Target, an OB domain-containing protein: MRIPAKKIPINEITSGEFVETEGQWESNYIVTKTSKQVSRVAIYGIIVSKYTNTAKEFCSVTVEDLTGDIRVSGFKGMAKKLETFKKGDVVLVVGRLRKDLKENIYVFPEIVREVEADEFFLNVFENY

Starting antibody Fv, each chain numbered sequentially: VH: QVQLQESGPGLVKPSETLSLTCTVSGFSIEGYNWHWVRQAPGKGLEWLGVIDEYGIPTYNTPFTSRLTISVDTSKNQFSLKLSSVTAADTAVYYCARDRVGYFEHWGQGTLVTVSS VL: EIVLTQSPDFQSVTPKEKVTITCRASQSVKLLLHWYQQKPDQSPKLLIKHRMVLQSGIPSRFSGSGSGTDFTLTINSLEAEDAATYYCQQGLSDPPTFGQGTKLEIK

Co-folded model of the target and the binder:
């Protein structure tokens, strides 16, 4: 069963406690300061930077939603998808939370699509 | 919480090197981009350059031959050196912090006068 | 390099008036347009980020609008403390650039 994506401010993600799971059918998650467990997220934001490493088939964008910023990182096919976006694009990102080698939480994306600026502001102001 | 403080000589002679330091307090210098911006008397804001979170500097085109920006993470400081100054370099010099493309934190600014 | 042109350069204003300042970019800066207030002998202060988002602590009489190449800062009911120089800044393309400034003075 697929866990529903939770629309959540970036600062609630980055201030949460990351919990790694070892079970075959268990997903890593964060525990928010409001004690909610979140493993899949939906984020509306603006791409403010991009990093590409073609040799490793890697791309990472930084997305800001006005509460904070978070990296959205992918390999291979998703890296190619991320490379099509540019700084300043407004996006919806749906994905799972992971931790990098420096212990930073990032989004491993399932969906990244461009949205209109009005959709971004409506979702940020309505829910934040 | 985050405070930036510029320091250095207020008077520099023509042809010499202007040298400034920005001290960052209340926050680690790592993970951010650090900028120098100046403002000549009665004029607008002019971006000089940046040193990024990886320690790599980028300079505004007119300054590429004269400007050096460096960082000292152990002192939580970054610095500016501008060589071969003239009266046109007289300005208030600001340091500023950036992470996502806007300058939320600025130093108070320091006036540097280039005069004989 | 993206050139930002503000209008007007200077405006003498009366308290409680609505004031409008414009910023035009030489090419689209998308939403990455920011506004600063600078009072005499002070450093710039961020007012508005990403076209329309007020920084924490900025009065609601300030608002931003526009898109792409044409942006507006509005002060809905001017107060005496709003006498300052206002700058737009783009964050889309390196180098970051500023408009030339708009100075507001009280009549």
């Amino acid at each position: 069963m697929r866990i529903p994506a939770k629309k959540i401010p970036i600062n609630e993600i980055t201030s949460g406690e990351f919990v790694e799971t070892e079970g075959q059918w268990e997903s890593n998650y964060i525990v928010t300061k409001t004690s909610k467990q979140v493993s899949r997220v939906a984020i509306y934001g603006i791409i403010v930077s991009k990093y590409t490493n073609t040799a490793k088939e890697f791309c990472s964008v930084t997305v800001e939603d006005l509460t904070g910023d978070i990296r959205v990182s992918g390999f291979k096919g998703m890296a190619k998808k991320l490379e099509t976006f540019k700084k300043g694009d407004v996006v919806l990102v749906v994905g799972r939370l992971r931790k990098d080698l420096k212990e930073n939480i990032y989004v491993f994306p399932e969906i990244v699509r461009e949205v209109e600026a009005d959709e971004f502001f409506l979702n940020v102001f309505e829910n934040y | 919480q985050v405070q930036l403080q510029e320091s250095g000589p207020g008077l520099v002679k023509p042809s010499e090197t202007l040298s400034l330091t920005c001290t960052v307090s209340g926050f680690s210098i790592e993970g951010y981009n650090w900028h120098w911006v100046r403002q000549a008397p009665g004029k607008g804001l002019e971006w000089l350059g940046v040193i990024d979170e990886y320690g790599i500097p980028t300079y505004n085109t007119p300054f590429t031959s004269r400007l050096t920006i460096s960082v000292d993470t152990s002192k939580n400081q970054f610095s500016l050196k501008l060589s071969s100054v003239t009266a046109a370099d007289t300005a208030v010099y600001y340091c500023a912090r950036d992470r996502v493309g806007y300058f939320e934190h600025w130093g108070q600014g320091t006036l540097v006068t280039v005069s004989s | 390099e993206i050139v930002l042109t503000q209008s007007p350069d200077f405006q003498s204003v009366t308290p409680k008036e609505k004031v409008t300042i414009t910023c035009r970019a030489s090419q689209s800066v998308k939403l990455l347009l920011h506004w600063y207030q600078q009072k005499p002998d002070q450093s710039p202060k961020l007012l508005i980020k990403h076209r329309m988002v007020l920084q924490s602590g900025i009065p609601s009489r300030f608002s931003g609008s526009g898109s792409g190449t044409d942006f507006t800062l509005t002060i809905n009911s001017l107060e005496a403390e709003d006498a300052a120089t206002y700058y737009c800044q783009q964050g889309l393309s390196d180098p970051p650039t500023f408009g030339q400034g708009t100075k507001l003075e009280i009549k």

All structures and binding outcomes here come from computation, not from experiment.

## Step 1: light G91→T

Light G91, in CDR-L3, hydrogen-bonds through its backbone to target K87. With threonine here, predicted affinity rises, and the edit enters the baseline. The backbone bond persists, heavy Y102 now rests against target E64, and light L31 leaves target V90. Threonine adds no contact of its own, so its effect may be indirect, perhaps a stiffer loop.

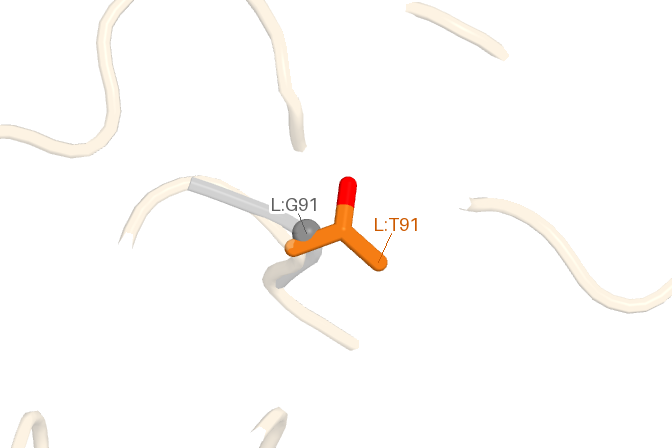
Light G91→T, with no target residue near enough to draw; close-ups show old side chains in gray, new ones in orange and target residues in blue. In every panel, a dashed line is a polar contact in that particular model; the text counts only contacts that most of the models share.

## Step 2: heavy E53→W, Y102→N; light K30→Y, L92→D

Heavy E53 (CDR-H2) has no stable contact in this baseline, and heavy Y102 (CDR-H3) hydrogen-bonds to target E64. Light K30 (CDR-L1) engages target K87, G88 and D89, while light L92 (CDR-L3) lies against K87. Computed binding goes down sharply, and the edits are dropped. The antibody cannot be placed reliably on the target, so no contacts are available to explain the loss.

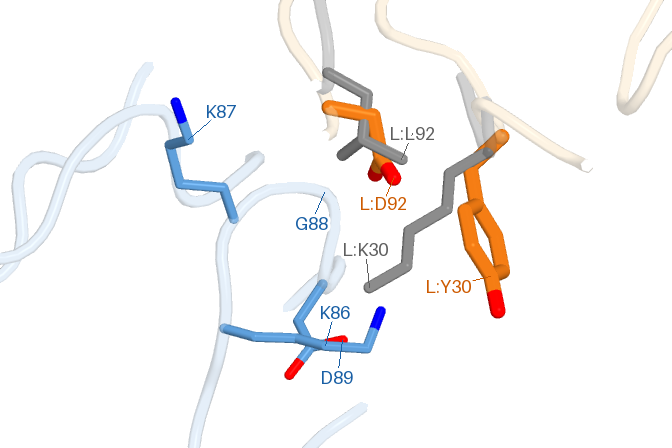
Light K30→Y and L92→D with target K86, K87, G88 and D89.

## Step 3: light K30→N

Light K30 forms a salt bridge with target D89, touches G88 and hydrogen-bonds to the K87 backbone. Predicted affinity is about the same with asparagine, and the baseline keeps lysine. Light N30 stays against target G88 and bonds to its backbone, which may make up for the missing salt bridge.

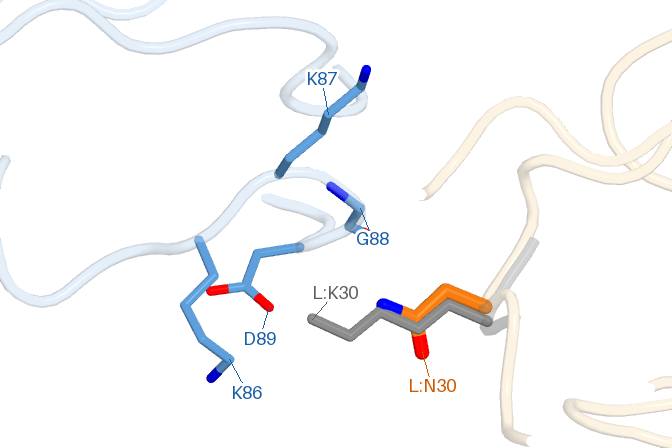
Light K30→N with target K86, K87, G88 and D89.

## Step 4: heavy Y54→R; light L32→D, R51→I, L92→Y

Heavy Y54 (CDR-H2) grazes target R71, and light R51 (CDR-L2) grazes D118 and F121. Light L32 (CDR-L1) covers target K87 and G88, and light L92 also meets K87. Computed binding hardly moves, so the baseline stands.

Heavy R54 and light I51 make no lasting contact, light D32 only brushes the target, and light Y92 meets G88. Heavy Y102 loses target E64, while light L31 regains V90. Light K30 trades its backbone bond for a salt bridge to target E114, but nears the positive K86. Gains and losses may cancel.

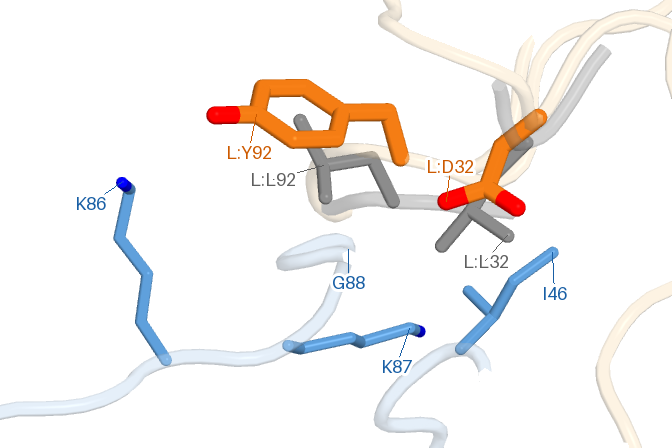
Light L32→D and L92→Y with target I46, K86, K87 and G88.

## Step 5: light L31→Y

Light L31, in CDR-L1, sits on a hydrophobic patch formed by target I46 on a strand and helical A117 and F121. The tyrosine variant is predicted to bind worse and is set aside. Light Y31 keeps A117 and F121 but loses I46, and its neighbours light K30 and L32 lose contacts with the target's K87–G88 segment. The larger ring probably displaces CDR-L1, outweighing new contacts from heavy Y54 to target Y51 and light D94 to target K87.

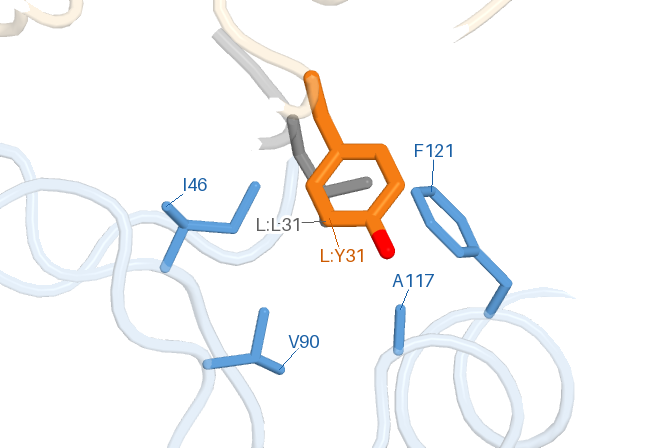
Light L31→Y with target I46, V90, A117 and F121.

## Step 6: heavy R99→I; light L32→V, H50→F, T91→D

Heavy R99 (CDR-H3) forms a salt bridge with target D69, and light H50 (CDR-L2) touches I46 and hydrogen-bonds to E64. Light L32 and T91 both contact target K87. The predicted loss is large, and nothing carries forward. No reliable bound arrangement emerges. Removing polar partners for both D69 and E64 is a plausible cause, though no edit is isolated.

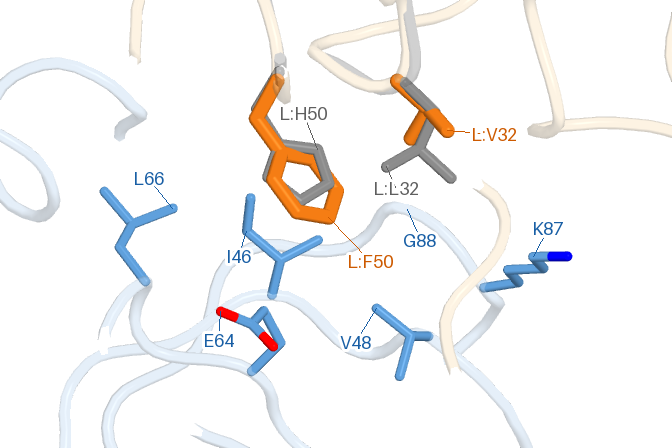
Light H50→F and L32→V with target I46, V48, E64, L66, K87 and G88.

## Step 7: heavy Y54→L, R99→G, V100→I; light L92→V

Heavy Y54 brushes target R71, heavy R99 pairs with D69, and heavy V100 (CDR-H3) rests on V48, E64 and D69. Light L92 touches target K87. Predicted affinity falls steeply, leaving the baseline unchanged.

Heavy I100 keeps valine's contacts, while heavy L54 and light V92 only skim the target. Heavy G99 loses D69 altogether. That lost pairing, perhaps with a looser loop, is the likeliest cause, despite a new salt bridge from light K49 to target E64.

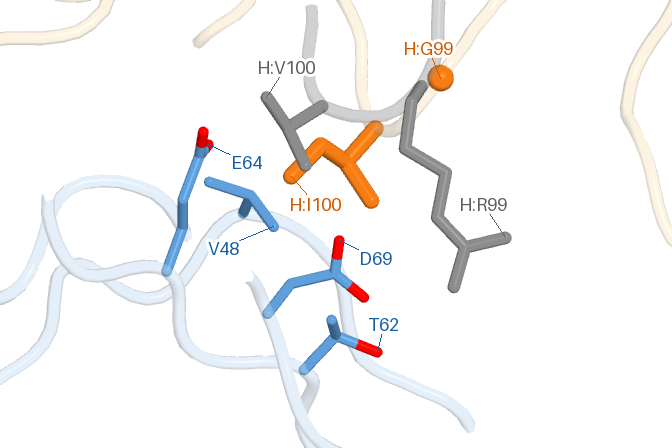
Heavy V100→I and R99→G with target V48, T62, E64 and D69.

## Step 8: light L92→R

Light L92 leans on target K87. Arginine leaves computed binding essentially level and is not kept. Light R92 hydrogen-bonds to the K87 backbone while light K30 stops doing so, which suggests that one donor simply replaces another.

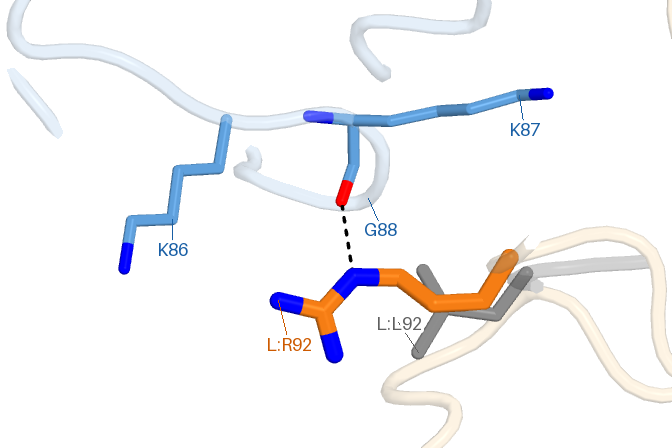
Light L92→R with target K86, K87 and G88.

## Step 9: light L33→F

Light L33, in CDR-L1, has no persistent contact with the target. The variant is predicted to bind better and becomes the baseline. Phenylalanine makes no such contact either, so the contacts do not explain the gain. It may support the loop from within the antibody.

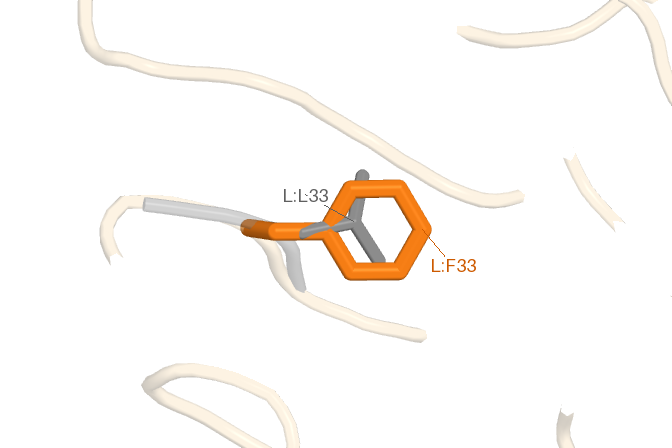
Light L33→F, with no target residue near enough to draw.

## Step 10: heavy R99→W

Heavy R99 lies against target D69 and pairs with its charge. Predicted affinity is far lower with tryptophan, so arginine stays. Heavy W99 still touches D69 and hydrogen-bonds to it, and light L31 picks up target F120, but the salt bridge is gone. This single edit suggests that a bulky neutral donor cannot stand in for positive charge here.

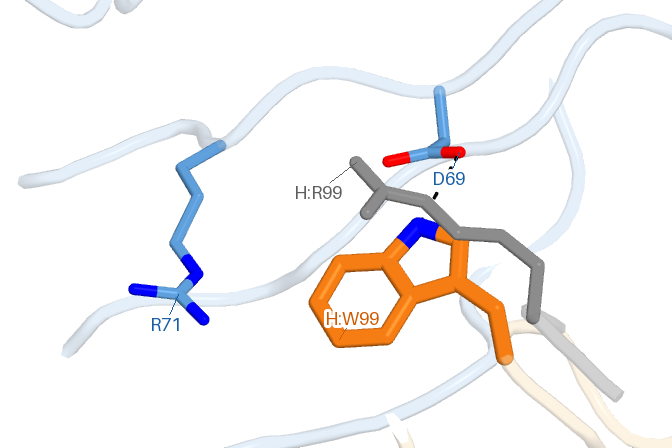
Heavy R99→W with target D69 and R71.

## Step 11: light K30→V, L31→V, H50→Y, L92→Y

Light K30 engages target K87 through D89, and light L31 spans I46, A117 and F121. Light H50 contacts target I46, E64 and L66, and light L92 touches K87. Computed binding goes down, and the set is discarded.

Light Y50 and Y92 preserve the earlier contacts, including the hydrogen bond to E64. Light V30 retains only target G88, and light V31 only I46. The shorter reach of CDR-L1 may be responsible, though the edits cannot be separated.

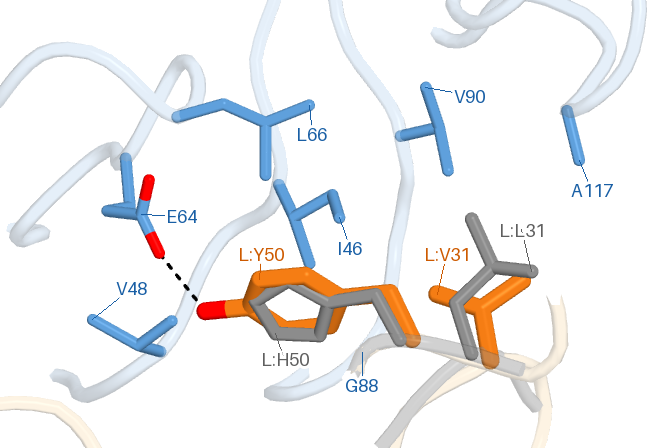
Light H50→Y and L31→V with target residues including I46, E64, L66, V90 and A117.

## Step 12: heavy Y54→M

In this baseline, heavy Y54 hydrogen-bonds to target R71. Methionine brings no clear change in predicted affinity, and tyrosine remains. Heavy M54 has no stable target contact, so the hydrogen bond appears to contribute little.

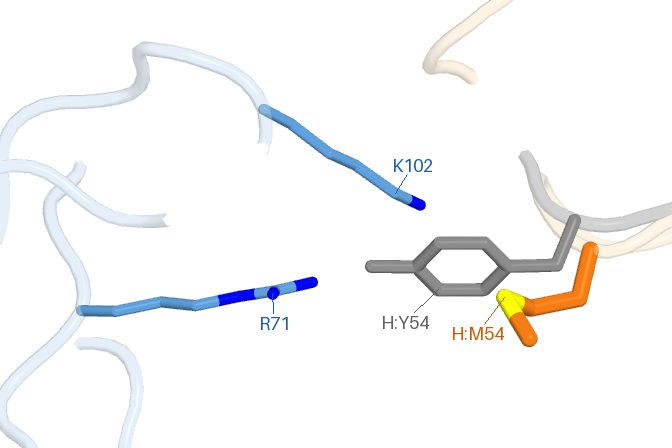
Heavy Y54→M with target R71 and K102.

## Step 13: light L32→I

Light L32 lies across target K87 and G88. Its isomer gives a predicted loss and is not adopted. Light I32 keeps G88 but loses K87, perhaps because branching nearer the backbone fits poorly. The lost contact may not be the whole explanation, since aspartate gives it up at no net predicted cost among the edits of step 4.

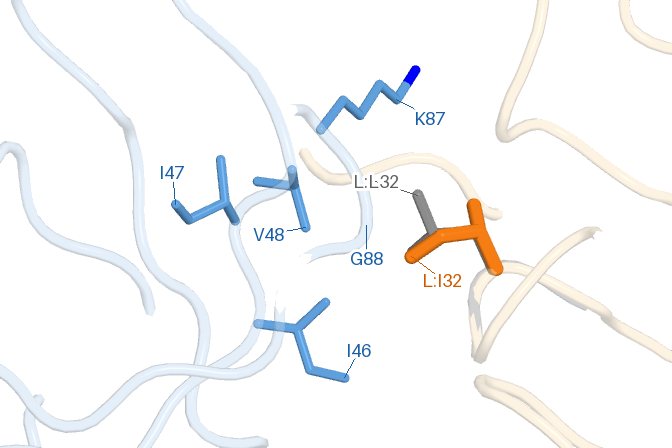
Light L32→I with target I46, I47, V48, K87 and G88.

## Step 14: heavy P57→K, R99→K, V100→R; light R51→I

Heavy P57 (CDR-H2) makes no lasting contact, heavy R99 pairs with target D69, and heavy V100 rests on V48, E64 and D69. Light R51 skims target A117 and F121. Predicted affinity rises, and all four edits join the baseline.

Heavy K99 keeps the D69 salt bridge, although it lies near the positive target R71. Heavy R100 also pairs with D69 and lies along E64 and G68. Heavy K57 and light I51 have no stable contacts. Heavy Y54 and I56 settle against target Y51, with Y54 also against R71, while heavy Y102 loses its bond to E64 and light L92 leaves K87. Extra positive charge beside acidic residues is a plausible reason for the gain, but the credit belongs to the set.

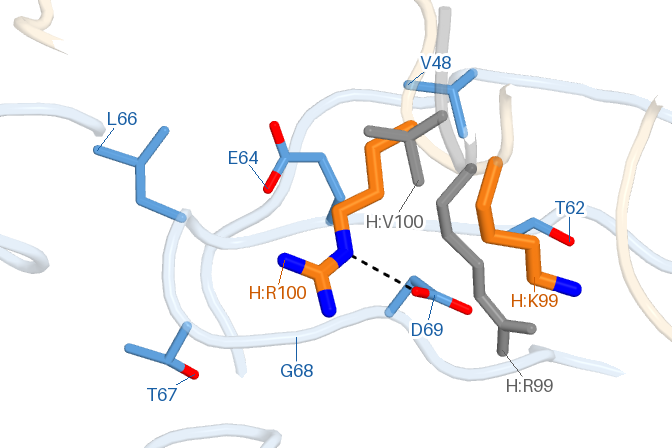
Heavy V100→R and R99→K with target residues including V48, E64, G68 and D69.

## Step 15: light H50→K

Light H50 touches target I46 and hydrogen-bonds to E64. With lysine, the design is predicted to bind worse, so histidine stays. Light K50 forms a salt bridge with E64 and contacts I46 and L66, but light L32 loses target G88 and light K30 approaches the like-charged K86. The new pairing may not repay those shifts or the cost of placing a charge beside hydrophobic residues.

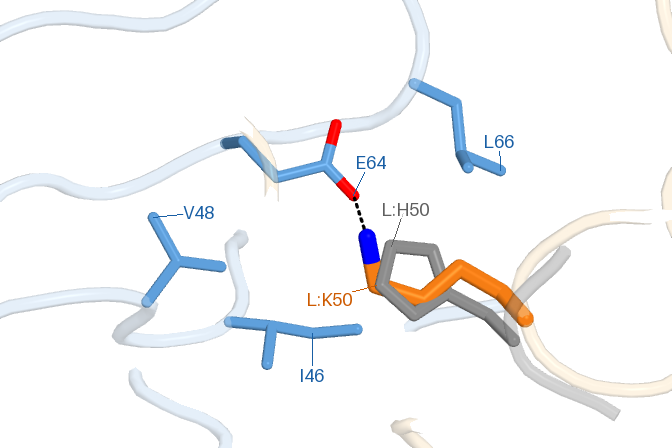
Light H50→K with target I46, V48, E64 and L66.

## Step 16: heavy Y54→L

Heavy Y54 now lies against target Y51 and R71 and hydrogen-bonds to the latter. Computed binding is about level with leucine, and the baseline is retained. Heavy L54 keeps only Y51, which heavy I56 no longer touches. As in step 12, these CDR-H2 contacts seem dispensable.

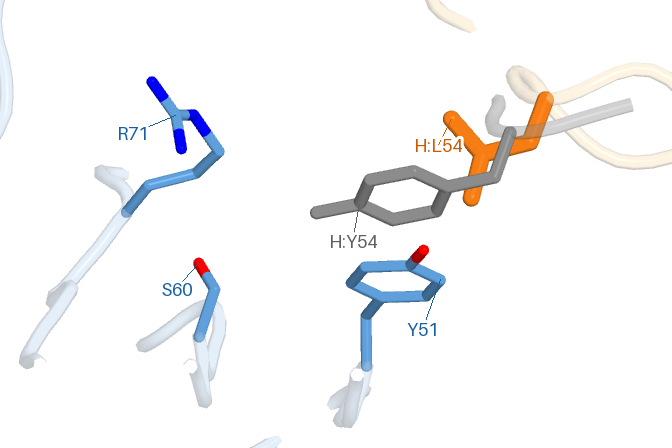
Heavy Y54→L with target Y51, S60 and R71.

## Step 17: heavy Y102→H

Heavy Y102 only grazes target E64 in this baseline. Predicted affinity is much the same with histidine, and the edit is not kept. Heavy H102 grazes E64 too, so probably neither ring contributes much there.

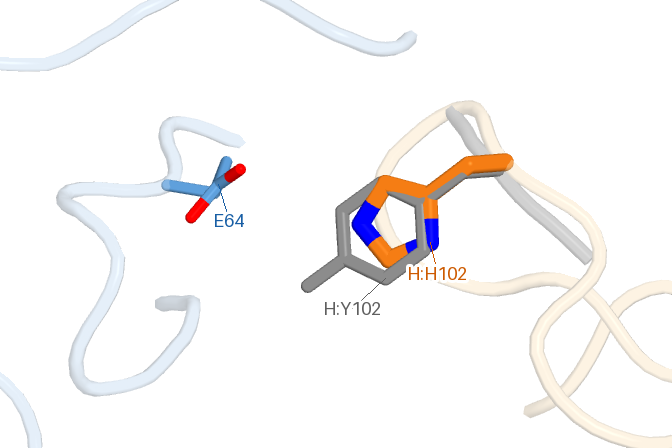
Heavy Y102→H with target E64.

## The resulting design

The best design overall is the baseline from step 14, which is predicted to bind far better than the start and has a confidently modelled interface. It carries heavy P57→K, R99→K and V100→R with light L33→F, R51→I and G91→T.

Its sequence: VH: QVQLQESGPGLVKPSETLSLTCTVSGFSIEGYNWHWVRQAPGKGLEWLGVIDEYGIKTYNTPFTSRLTISVDTSKNQFSLKLSSVTAADTAVYYCARDKRGYFEHWGQGTLVTVSS VL: EIVLTQSPDFQSVTPKEKVTITCRASQSVKLLFHWYQQKPDQSPKLLIKHIMVLQSGIPSRFSGSGSGTDFTLTINSLEAEDAATYYCQQTLSDPPTFGQGTKLEIK

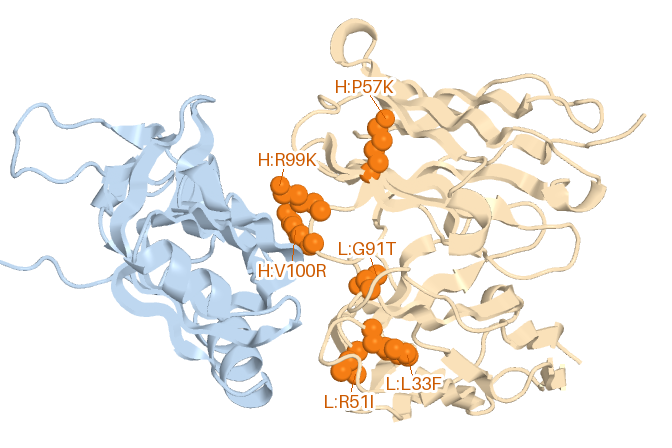
The final complex, with the target in pale blue, the antibody in pale orange and side chains that differ from the start as orange spheres.

## What this target wants

The predictions favor positive charge in CDR-H3 facing target D69: arginine or lysine at heavy 99, possibly reinforced by arginine at heavy 100. On the light chain, they favor leucine at 31 on the patch of target I46, A117 and F121, leucine at 32 against K87 and G88, and histidine at 50 bonding to E64. Light M52 and V53 extend the hydrophobic contact to target F121 and L66, but are untested. Light T91 and F33 each raise predicted affinity, apparently indirectly.

Heavy 54 and 102 and light 30 and 92 tolerate the single edits tried, without predicted gain. The clearest thing to avoid is an uncharged residue at heavy 99, since every such variant shows a large predicted loss. The predictions also disfavor resizing light L31, changing the branching of light L32, and lysine at light 50, even though it forms a salt bridge.